Engineer: The target is a glutaredoxin from unclassified Kyanoviridae.

Target sequence: MKVFTVYSKNGCPYCTKVVSALQLAELQYVELKLDRDFDKNQFYADFGQGSTFPQVSVDGKTIGGCMETVKYLKENKLV

Starting nanobody, numbered sequentially along the chain: QVQLQESGGGLVQAGGSLRLSCTASGRISRTYSMGWFRQAPGKDREFVAAIIWAAGITDNAGSVKGRFTISRDNAKNTVYLQMNSLKPEDTAVYYCAAKRLVRGITPENIDYWGQGTQVTVSS

Computed backbone of the complex, before any changes:
């Protein structure tokens, strides 16, 4: 299943950019929001202390933030 | 803490249909997926289908695509597996499973397992 999961927060320009890239590529995604869907404790438990937003996973594997996701899309010919 | 309870297994003739249910006790968060694995005798557990709880987005293994449909009922904390056009090779113990979305859909990454329900498809 090719479903991208975006761990996002309000006021995050790179979060907006990565969601826009997924929308334009017409890919399936779910956007989860800090303090709506998870808290910082859950975020750091999942991604490690010091992690920043966004965090993106696909097929249950974390691929990174906005730039890593754009690179992933290009390398896998999804754009 | 989540406990998963399967039901709906049994014996069915080839070409028939069966519907499995899995009810979660406790709260399933929006960061979870739920799904089904199966294990035939002498084989490893294999992925069957999953649903992302927050979005209702589903996935099926290639071997069951078009025949099995996973769905959910949020009010009952229940996922269903509708199995149509059953074949003898679908015979297995079917396990309900739940995992955090950040983790892959493999047996090693499942956070909660049900006890399993036997499905037997006869010729």
């Amino acid at each position: 299943m090719k479903v991208f999961t975006v761990y996002s927060k309000n006021g995050c320009p790179y979060c907006t950019k990565v969601v826009s890239a997924l929308q334009l590529a017409e890919l399936q995604y779910v956007e989860l929001k800090l303090d709506r869907d998870f808290d910082k404790n859950q975020f750091y438990a999942d991604f490690g202390q010091g992690s920043t937003f966004p965090q993106v996973s696909v097929d249950g594997k974390t691929i990174g933030g906005c730039m890593e996701t754009v690179k992933y899309l290009k390398e896998n010919k999804l754009v | 803490q989540v406990q998963l309870q399967e039901s709906g297994g049994g014996l069915v003739q080839a070409g028939g249909s069966l519907r499995l249910s899995c009810t979660a006790s406790g709260r399933i968060s929006r960061t979870y997926s739920m799904g089904w694995f199966r294990q035939a005798p002498g084989k490893d557990r294999e992925f069957v289908a999953a649903i992302i709880w927050a979005a209702g987005i589903t996935d099926n293994a290639g071997s069951v695509k078009g025949r099995f449909t996973i769905s959910r009922d949020n009010a009952k904390n229940t996922v269903y597996l509708q199995m149509n056009s059953l074949k003898p090779e679908d015979t297995a113990v079917y396990y309900c499973a739940a995992k955090r979305l950040v983790r892959g859909i493999t047996p090693e990454n499942i956070d909660y397992w049900g006890q399993g329900t036997q499905v037997t498809v006869s010729s």

Analyst: Every structure and outcome here is computed, and none is measured.

Engineer: Which direction does predicted binding move with R30K in the binder's CDR1?

Analyst: Downward, so the starting design remains the reference. Binder R30 packs against target D37 and forms a salt bridge with it, despite the like charge of target R36 nearby. Lysine keeps the charge, yet the complex has no reliable placement. Arginine's broad guanidinium group may matter as well as its charge.

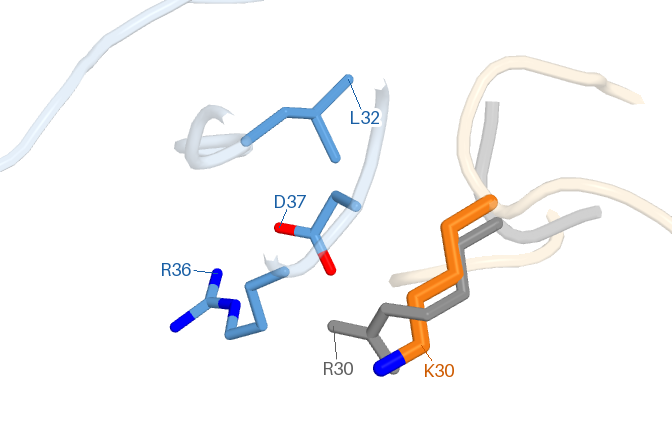
R30K near target L32, R36 and D37, with the old side chain gray, the new one orange and target residues blue. Here and below, any dashes link polar atoms that lie close in one sampled model; some don't hold up in repeat predictions, and the text doesn't count them.

Engineer: In what direction, if any, would I52R in CDR2 move modelled binding?

Analyst: Sharply downward. Binder I52 rests against target V3, and with arginine the model settles on no convincing arrangement. A long, charged side chain probably suits that small hydrophobic contact poorly.

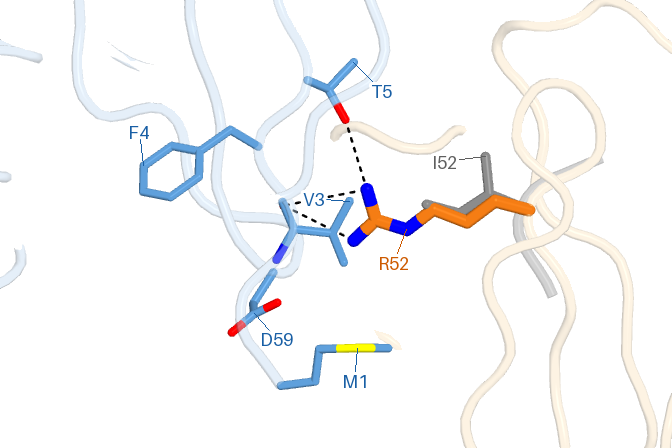
I52R with target V3, T5 and D59.

Engineer: Suppose I say G104E in CDR3 would impair recognition of the target. True?

Analyst: Not true; predicted recognition improves, and this becomes the reference. Binder G104 has a backbone-to-backbone hydrogen bond with target G60, which glutamate trades for packing on that residue. In CDR2, I52 also gains contact with target V30, and I57 with target Q28. The benefit may come from a small resettling of the whole binder.

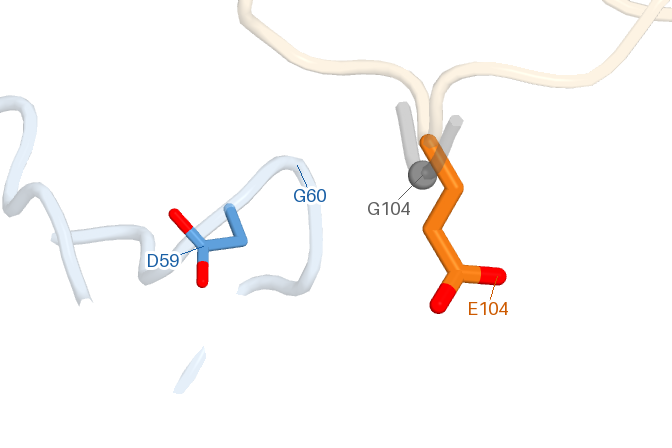
G104E beside target D59 and G60.

Engineer: Would V102T in CDR3 count as affinity-maturing?

Analyst: No, predicted affinity stays flat, and we keep valine. Binder V102 packs against target D46 and F47. Threonine, similar in shape but carrying a hydroxyl, keeps those contacts and adds target Y7, while binder T31 loses its packing on target D37. The site seems to tolerate some polarity.

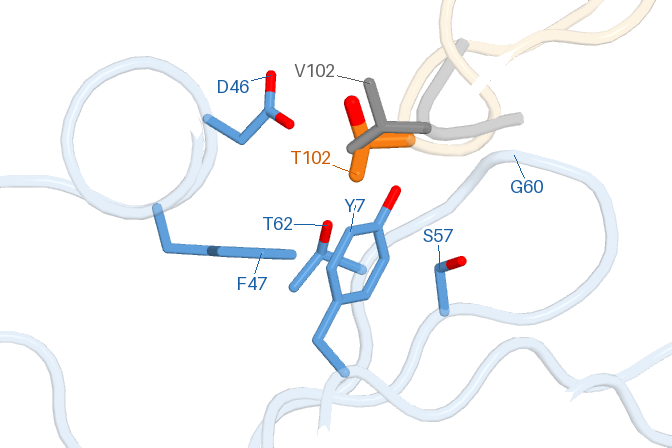
V102T among target Y7, D46 and F47.

Engineer: Does the S29N/R103P variant retain less predicted affinity than the reference?

Analyst: Yes, far less. Binder S29 in CDR1 only grazes target D37, and R103 in CDR3 lightly touches target D46 and G60. The variant cannot be placed with confidence. Proline restricts the backbone and removes its amide hydrogen, which could distort CDR3, but this step cannot separate the two mutations.

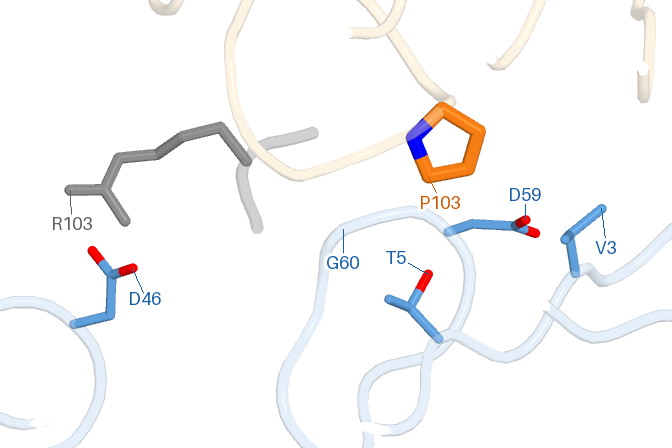
R103P near target D46, D59 and G60, with the variant laid onto the earlier design's pose.

Engineer: Which way does computed binding go with R30H/I52L?

Analyst: Steeply downward, with no dependable binding mode. In the reference, binder R30 pairs with target D37, and I52 lies against target V3 and V30. Histidine is shorter than arginine and mostly neutral, while leucine branches at a different point from isoleucine. Either mutation, or both, could be responsible.

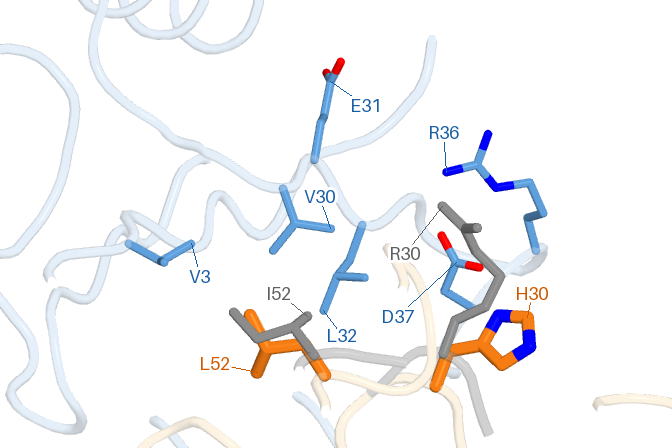
R30H/I52L with target V3, V30, R36 and D37.

Engineer: Would S29D move predicted binding, and in what direction?

Analyst: Downward. Binder S29 brushes target D37, whereas aspartate holds no consistent contact with the target. Repulsion between the neighboring carboxylates is a plausible cause.

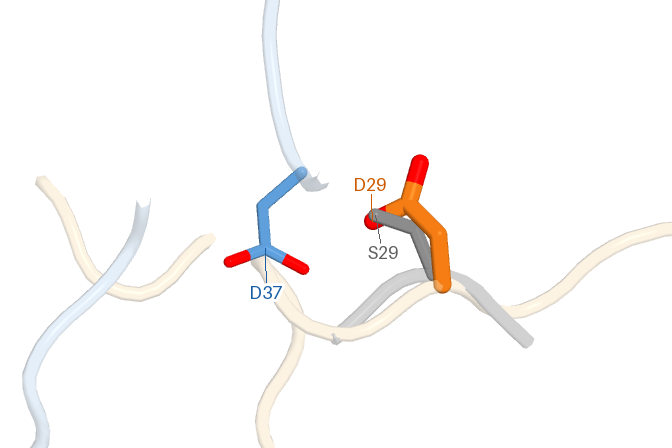
S29D near target D37.

Engineer: True or false: I57Y in CDR2 would impair recognition.

Analyst: False; modelled recognition improves, and I57Y joins G104E in the reference. Binder I57 packs on target V3 and Q28. Tyrosine keeps these, extends across target Y29 and V30, and hydrogen bonds to the Y29 backbone. A broad ring with a polar tip seems well suited to this strand. Elsewhere, binder R103 gains a salt bridge with target D46, and I52 loses its packing on target V30.

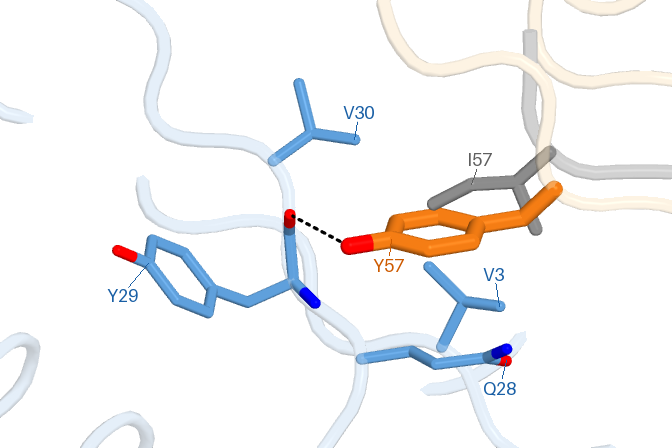
I57Y with target V3, Q28, Y29 and V30.

Engineer: Is A55V in CDR2 an affinity-maturing mutation?

Analyst: No, computed affinity is about level, so alanine stays. Valine turns a glancing touch on target V30 into real packing. But binder Y57 loses its own packing on V30 and its hydrogen bond to target Y29. The two binder residues may compete for the same surface, canceling the gain.

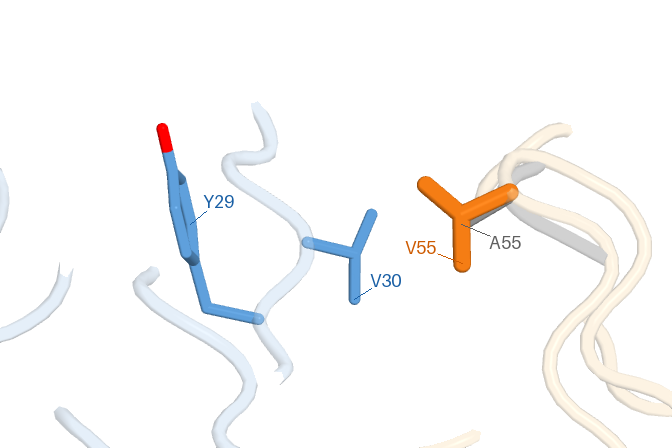
A55V beside target Y29 and V30.

Engineer: Is I52Y/E104Q expected to hold less affinity than the reference?

Analyst: Yes, much less. Binder I52 packs on target V3, while E104 by now lies against target G60 and K61 and forms a salt bridge with the lysine. Tyrosine adds bulk at the first site, glutamine removes the charge at the second, and no trustworthy complex emerges. Neither mutation can be singled out.

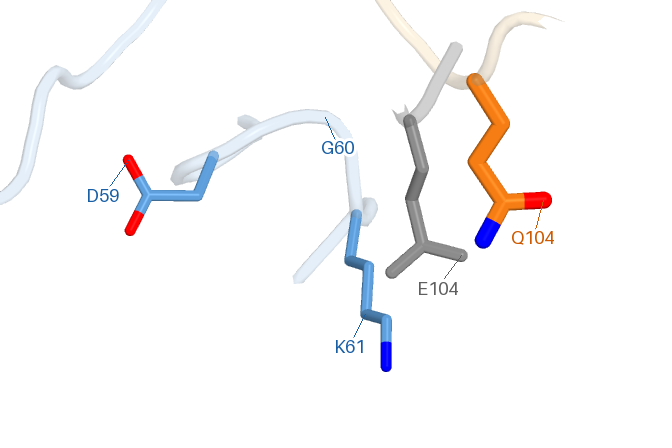
E104Q near target D59, G60 and K61.

Engineer: Which direction does predicted binding take with E104R alone?

Analyst: Far downward. Binder E104 pairs with target K61, and arginine would bring a positive charge to that same spot. The binder's placement becomes uncertain, so repulsion or crowding is only an inference.

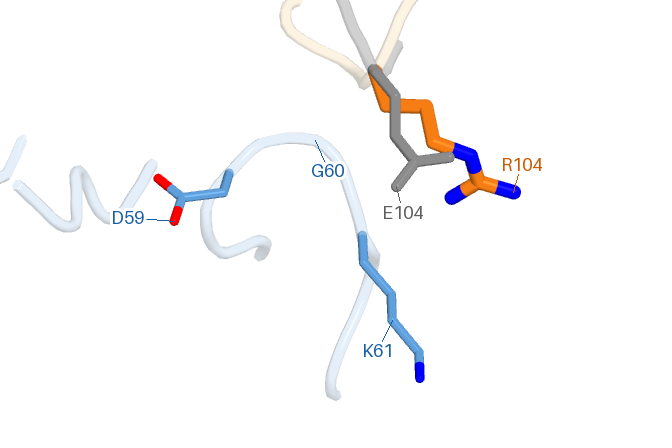
E104R near target D59, G60 and K61.

Engineer: Where, if anywhere, would Y57Q move modelled binding?

Analyst: A long way down. Glutamine keeps the binder's contact with target V3, but loses tyrosine's packing on target Q28, Y29 and V30 and the hydrogen bond to the Y29 backbone. Its flexible amide apparently cannot replace the ring's coverage.

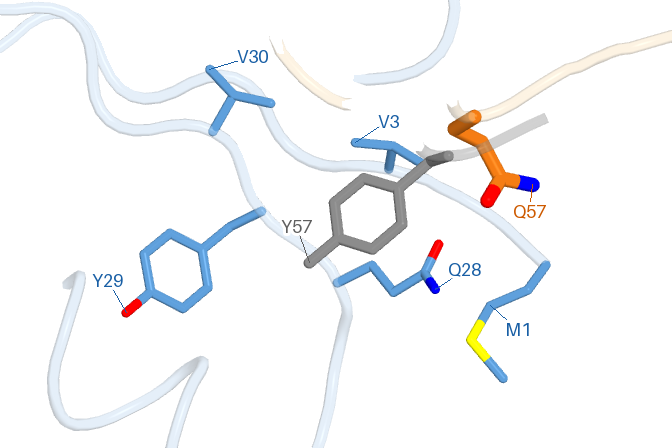
Y57Q with target V3, Q28, Y29 and V30.

Engineer: My claim is that I52W would impair recognition. Does it hold?

Analyst: It does; predicted recognition is impaired. Tryptophan packs on target V3 just as binder I52 does, gaining no new partner for its size. Over in CDR3, R103 loses its salt bridge with target D46. The large ring may shift how the binder sits.

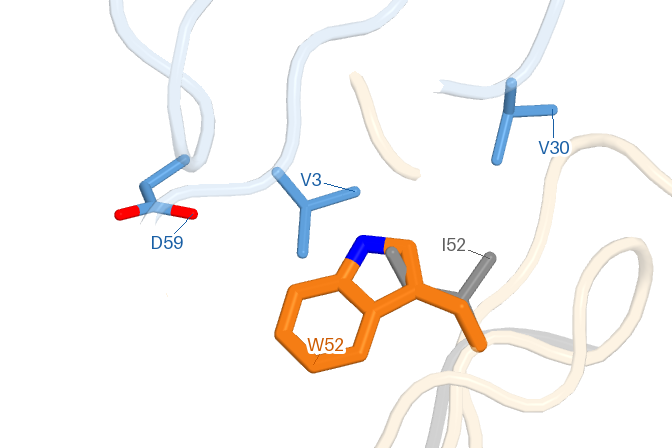
I52W with target V3, V30 and D59.

Engineer: Would I52V/V102N be considered affinity-maturing?

Analyst: Yes, it matures predicted affinity, and both mutations enter the reference. At binder position 52, packing on target V3 eases to a light touch on V3 and V30. At 102, valine's packing on target D46 and F47 gives way to asparagine packing on Y7 and F47, with a hydrogen bond to D46 and a backbone hydrogen bond to Y7.

Binder L101 now packs on target T5, and R103 makes a backbone-to-backbone hydrogen bond with target G60, though E104 loses its salt bridge with target K61. The richer CDR3 network is a plausible explanation, but neither mutation appears alone, so the credit belongs to the pair.

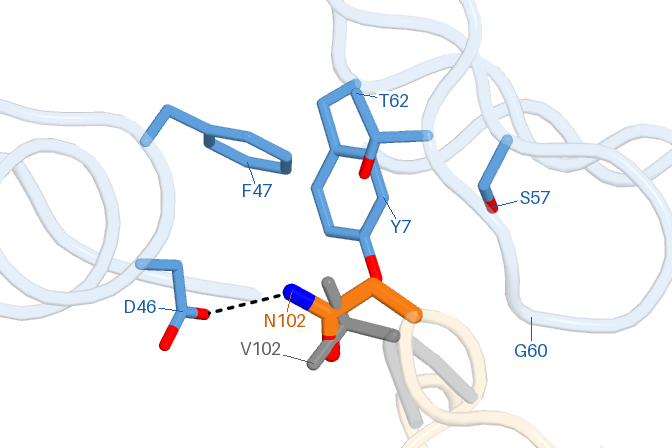
V102N among target Y7, D46, F47 and G60.

Engineer: Does the Y57I reversion retain less computed affinity than the reference?

Analyst: Yes, less. Isoleucine keeps target V3 and Q28 but gives up the packing on Y29 and V30 and the hydrogen bond to Y29. Binder A55 picks up contact with target V30, while binder R30 loses a hydrogen bond to the backbone of target E31. Tyrosine's predicted advantage thus holds in this background too.

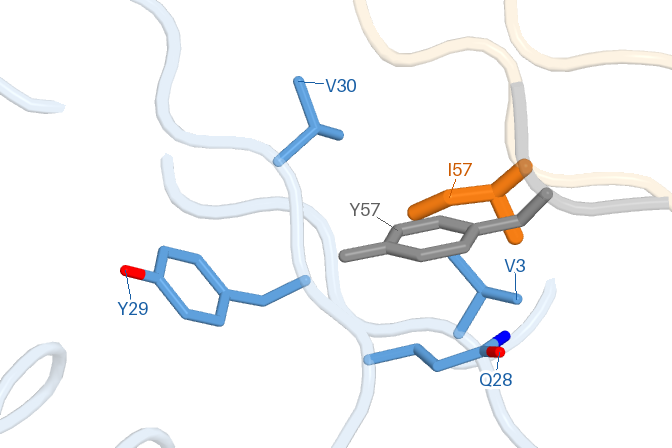
Y57I with target V3, Q28, Y29 and V30.

Engineer: Which way does N102F move predicted binding?

Analyst: Downward. Phenylalanine packs on target D46 and F47 but loses asparagine's contacts with Y7 and its hydrogen bond to D46. Binder R103 loses both its salt bridge with target D46 and its backbone bond with G60. Binder E104 takes over the G60 bond and pairs with target K61 again, evidently without making up the loss. The ring may be too bulky for the earlier loop arrangement.

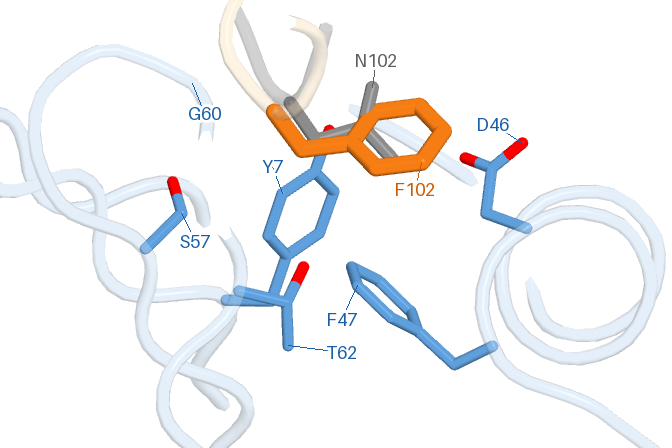
N102F among target Y7, D46, F47 and G60.

Engineer: In what direction, if any, would R100H/L101W in CDR3 shift modelled binding?

Analyst: Strongly downward, leaving no credible docked arrangement. Binder R100 forms a salt bridge with target D46, and L101 packs on target T5. Histidine probably cannot sustain the bridge, and tryptophan may crowd the strand, but their effects cannot be told apart here.

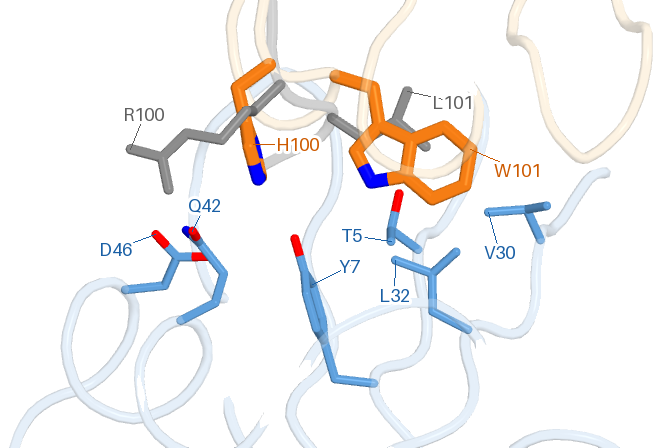
R100H/L101W with target T5, Y7 and D46.

Engineer: Is it true that R100N alone would impair recognition?

Analyst: True, according to the prediction. The short, neutral asparagine merely skims target Y7 and D46, and the salt bridge is gone. Binder N102 also loses its packing and backbone hydrogen bond with Y7, and R103 its bridge to D46, although E104 regains its bridge to target K61. This suggests R100 helps hold the rest of the loop in place.

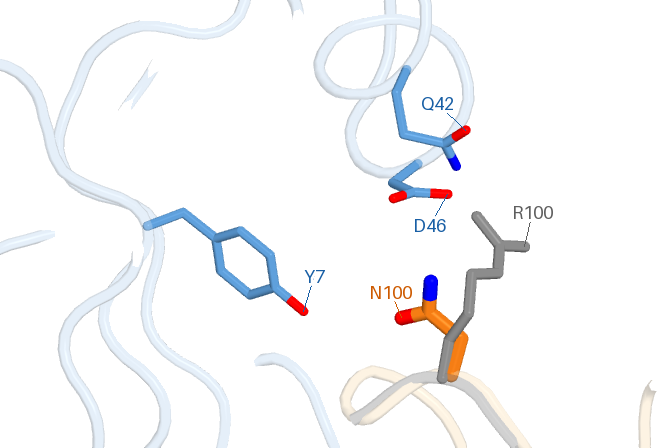
R100N near target Y7, Q42 and D46.

Engineer: Would R100S/R103Y mature affinity?

Analyst: No, it greatly erodes predicted affinity. Both binder arginines lose their salt bridges with target D46. Serine has no lasting target contact, and tyrosine only grazes target G60, without R103's backbone bond. Binder N102 again loses its hold on target Y7. Binder V52 gains packing on target V3 and E104 pairs with target K61, but these seem poor compensation for leaving D46 without a positive partner. Each mutation's share is unresolved.

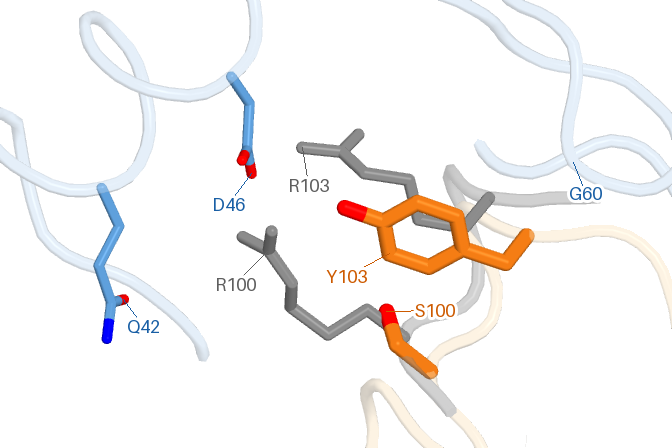
R100S/R103Y with target Q42, D46 and G60.

Engineer: Which design comes out best overall?

Analyst: The one carrying I52V/I57Y/V102N/G104E. Its predicted binding is far better than the starting design's, and its interface is modelled with confidence.

Final sequence: QVQLQESGGGLVQAGGSLRLSCTASGRISRTYSMGWFRQAPGKDREFVAAIVWAAGYTDNAGSVKGRFTISRDNAKNTVYLQMNSLKPEDTAVYYCAAKRLNREITPENIDYWGQGTQVTVSS

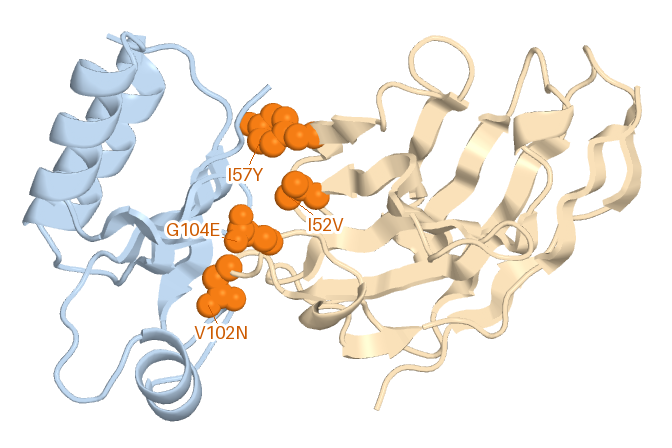
The whole final complex, with the target pale blue, the binder pale orange and the side chains that differ from the start as orange spheres.

Engineer: What does this target want from a binder?

Analyst: The predictions favor a CDR3 gathered around target D46. Binder R100 and R103 supply long, positive side chains for salt bridges, though only R100 is tested on its own. Between them, L101 packs on target T5, and a compact residue at 102 sits by target Y7 and F47, with hydrogen-bonding asparagine in the best design. At binder position 104, glutamate is favored beside target K61. Its salt bridge seems dispensable, since the best design only packs there.

In CDR2, the predictions favor tyrosine at 57, covering target V3 and Q28 through V30, and a small branched hydrophobic residue at 52. Enlarging binder A55 to valine brings no net gain. In CDR1, they favor arginine at 30, paired with target D37, while binder T31 packs on target L32 and D37.

On the binder, the predictions argue against aspartate at 29, lysine at 30, bulky residues at 52, glutamine at 57, phenylalanine at 102, arginine at 104 and loss of the arginine at 100. They favor a new contact when the wider network holds together, because a local gain can be offset by losses elsewhere.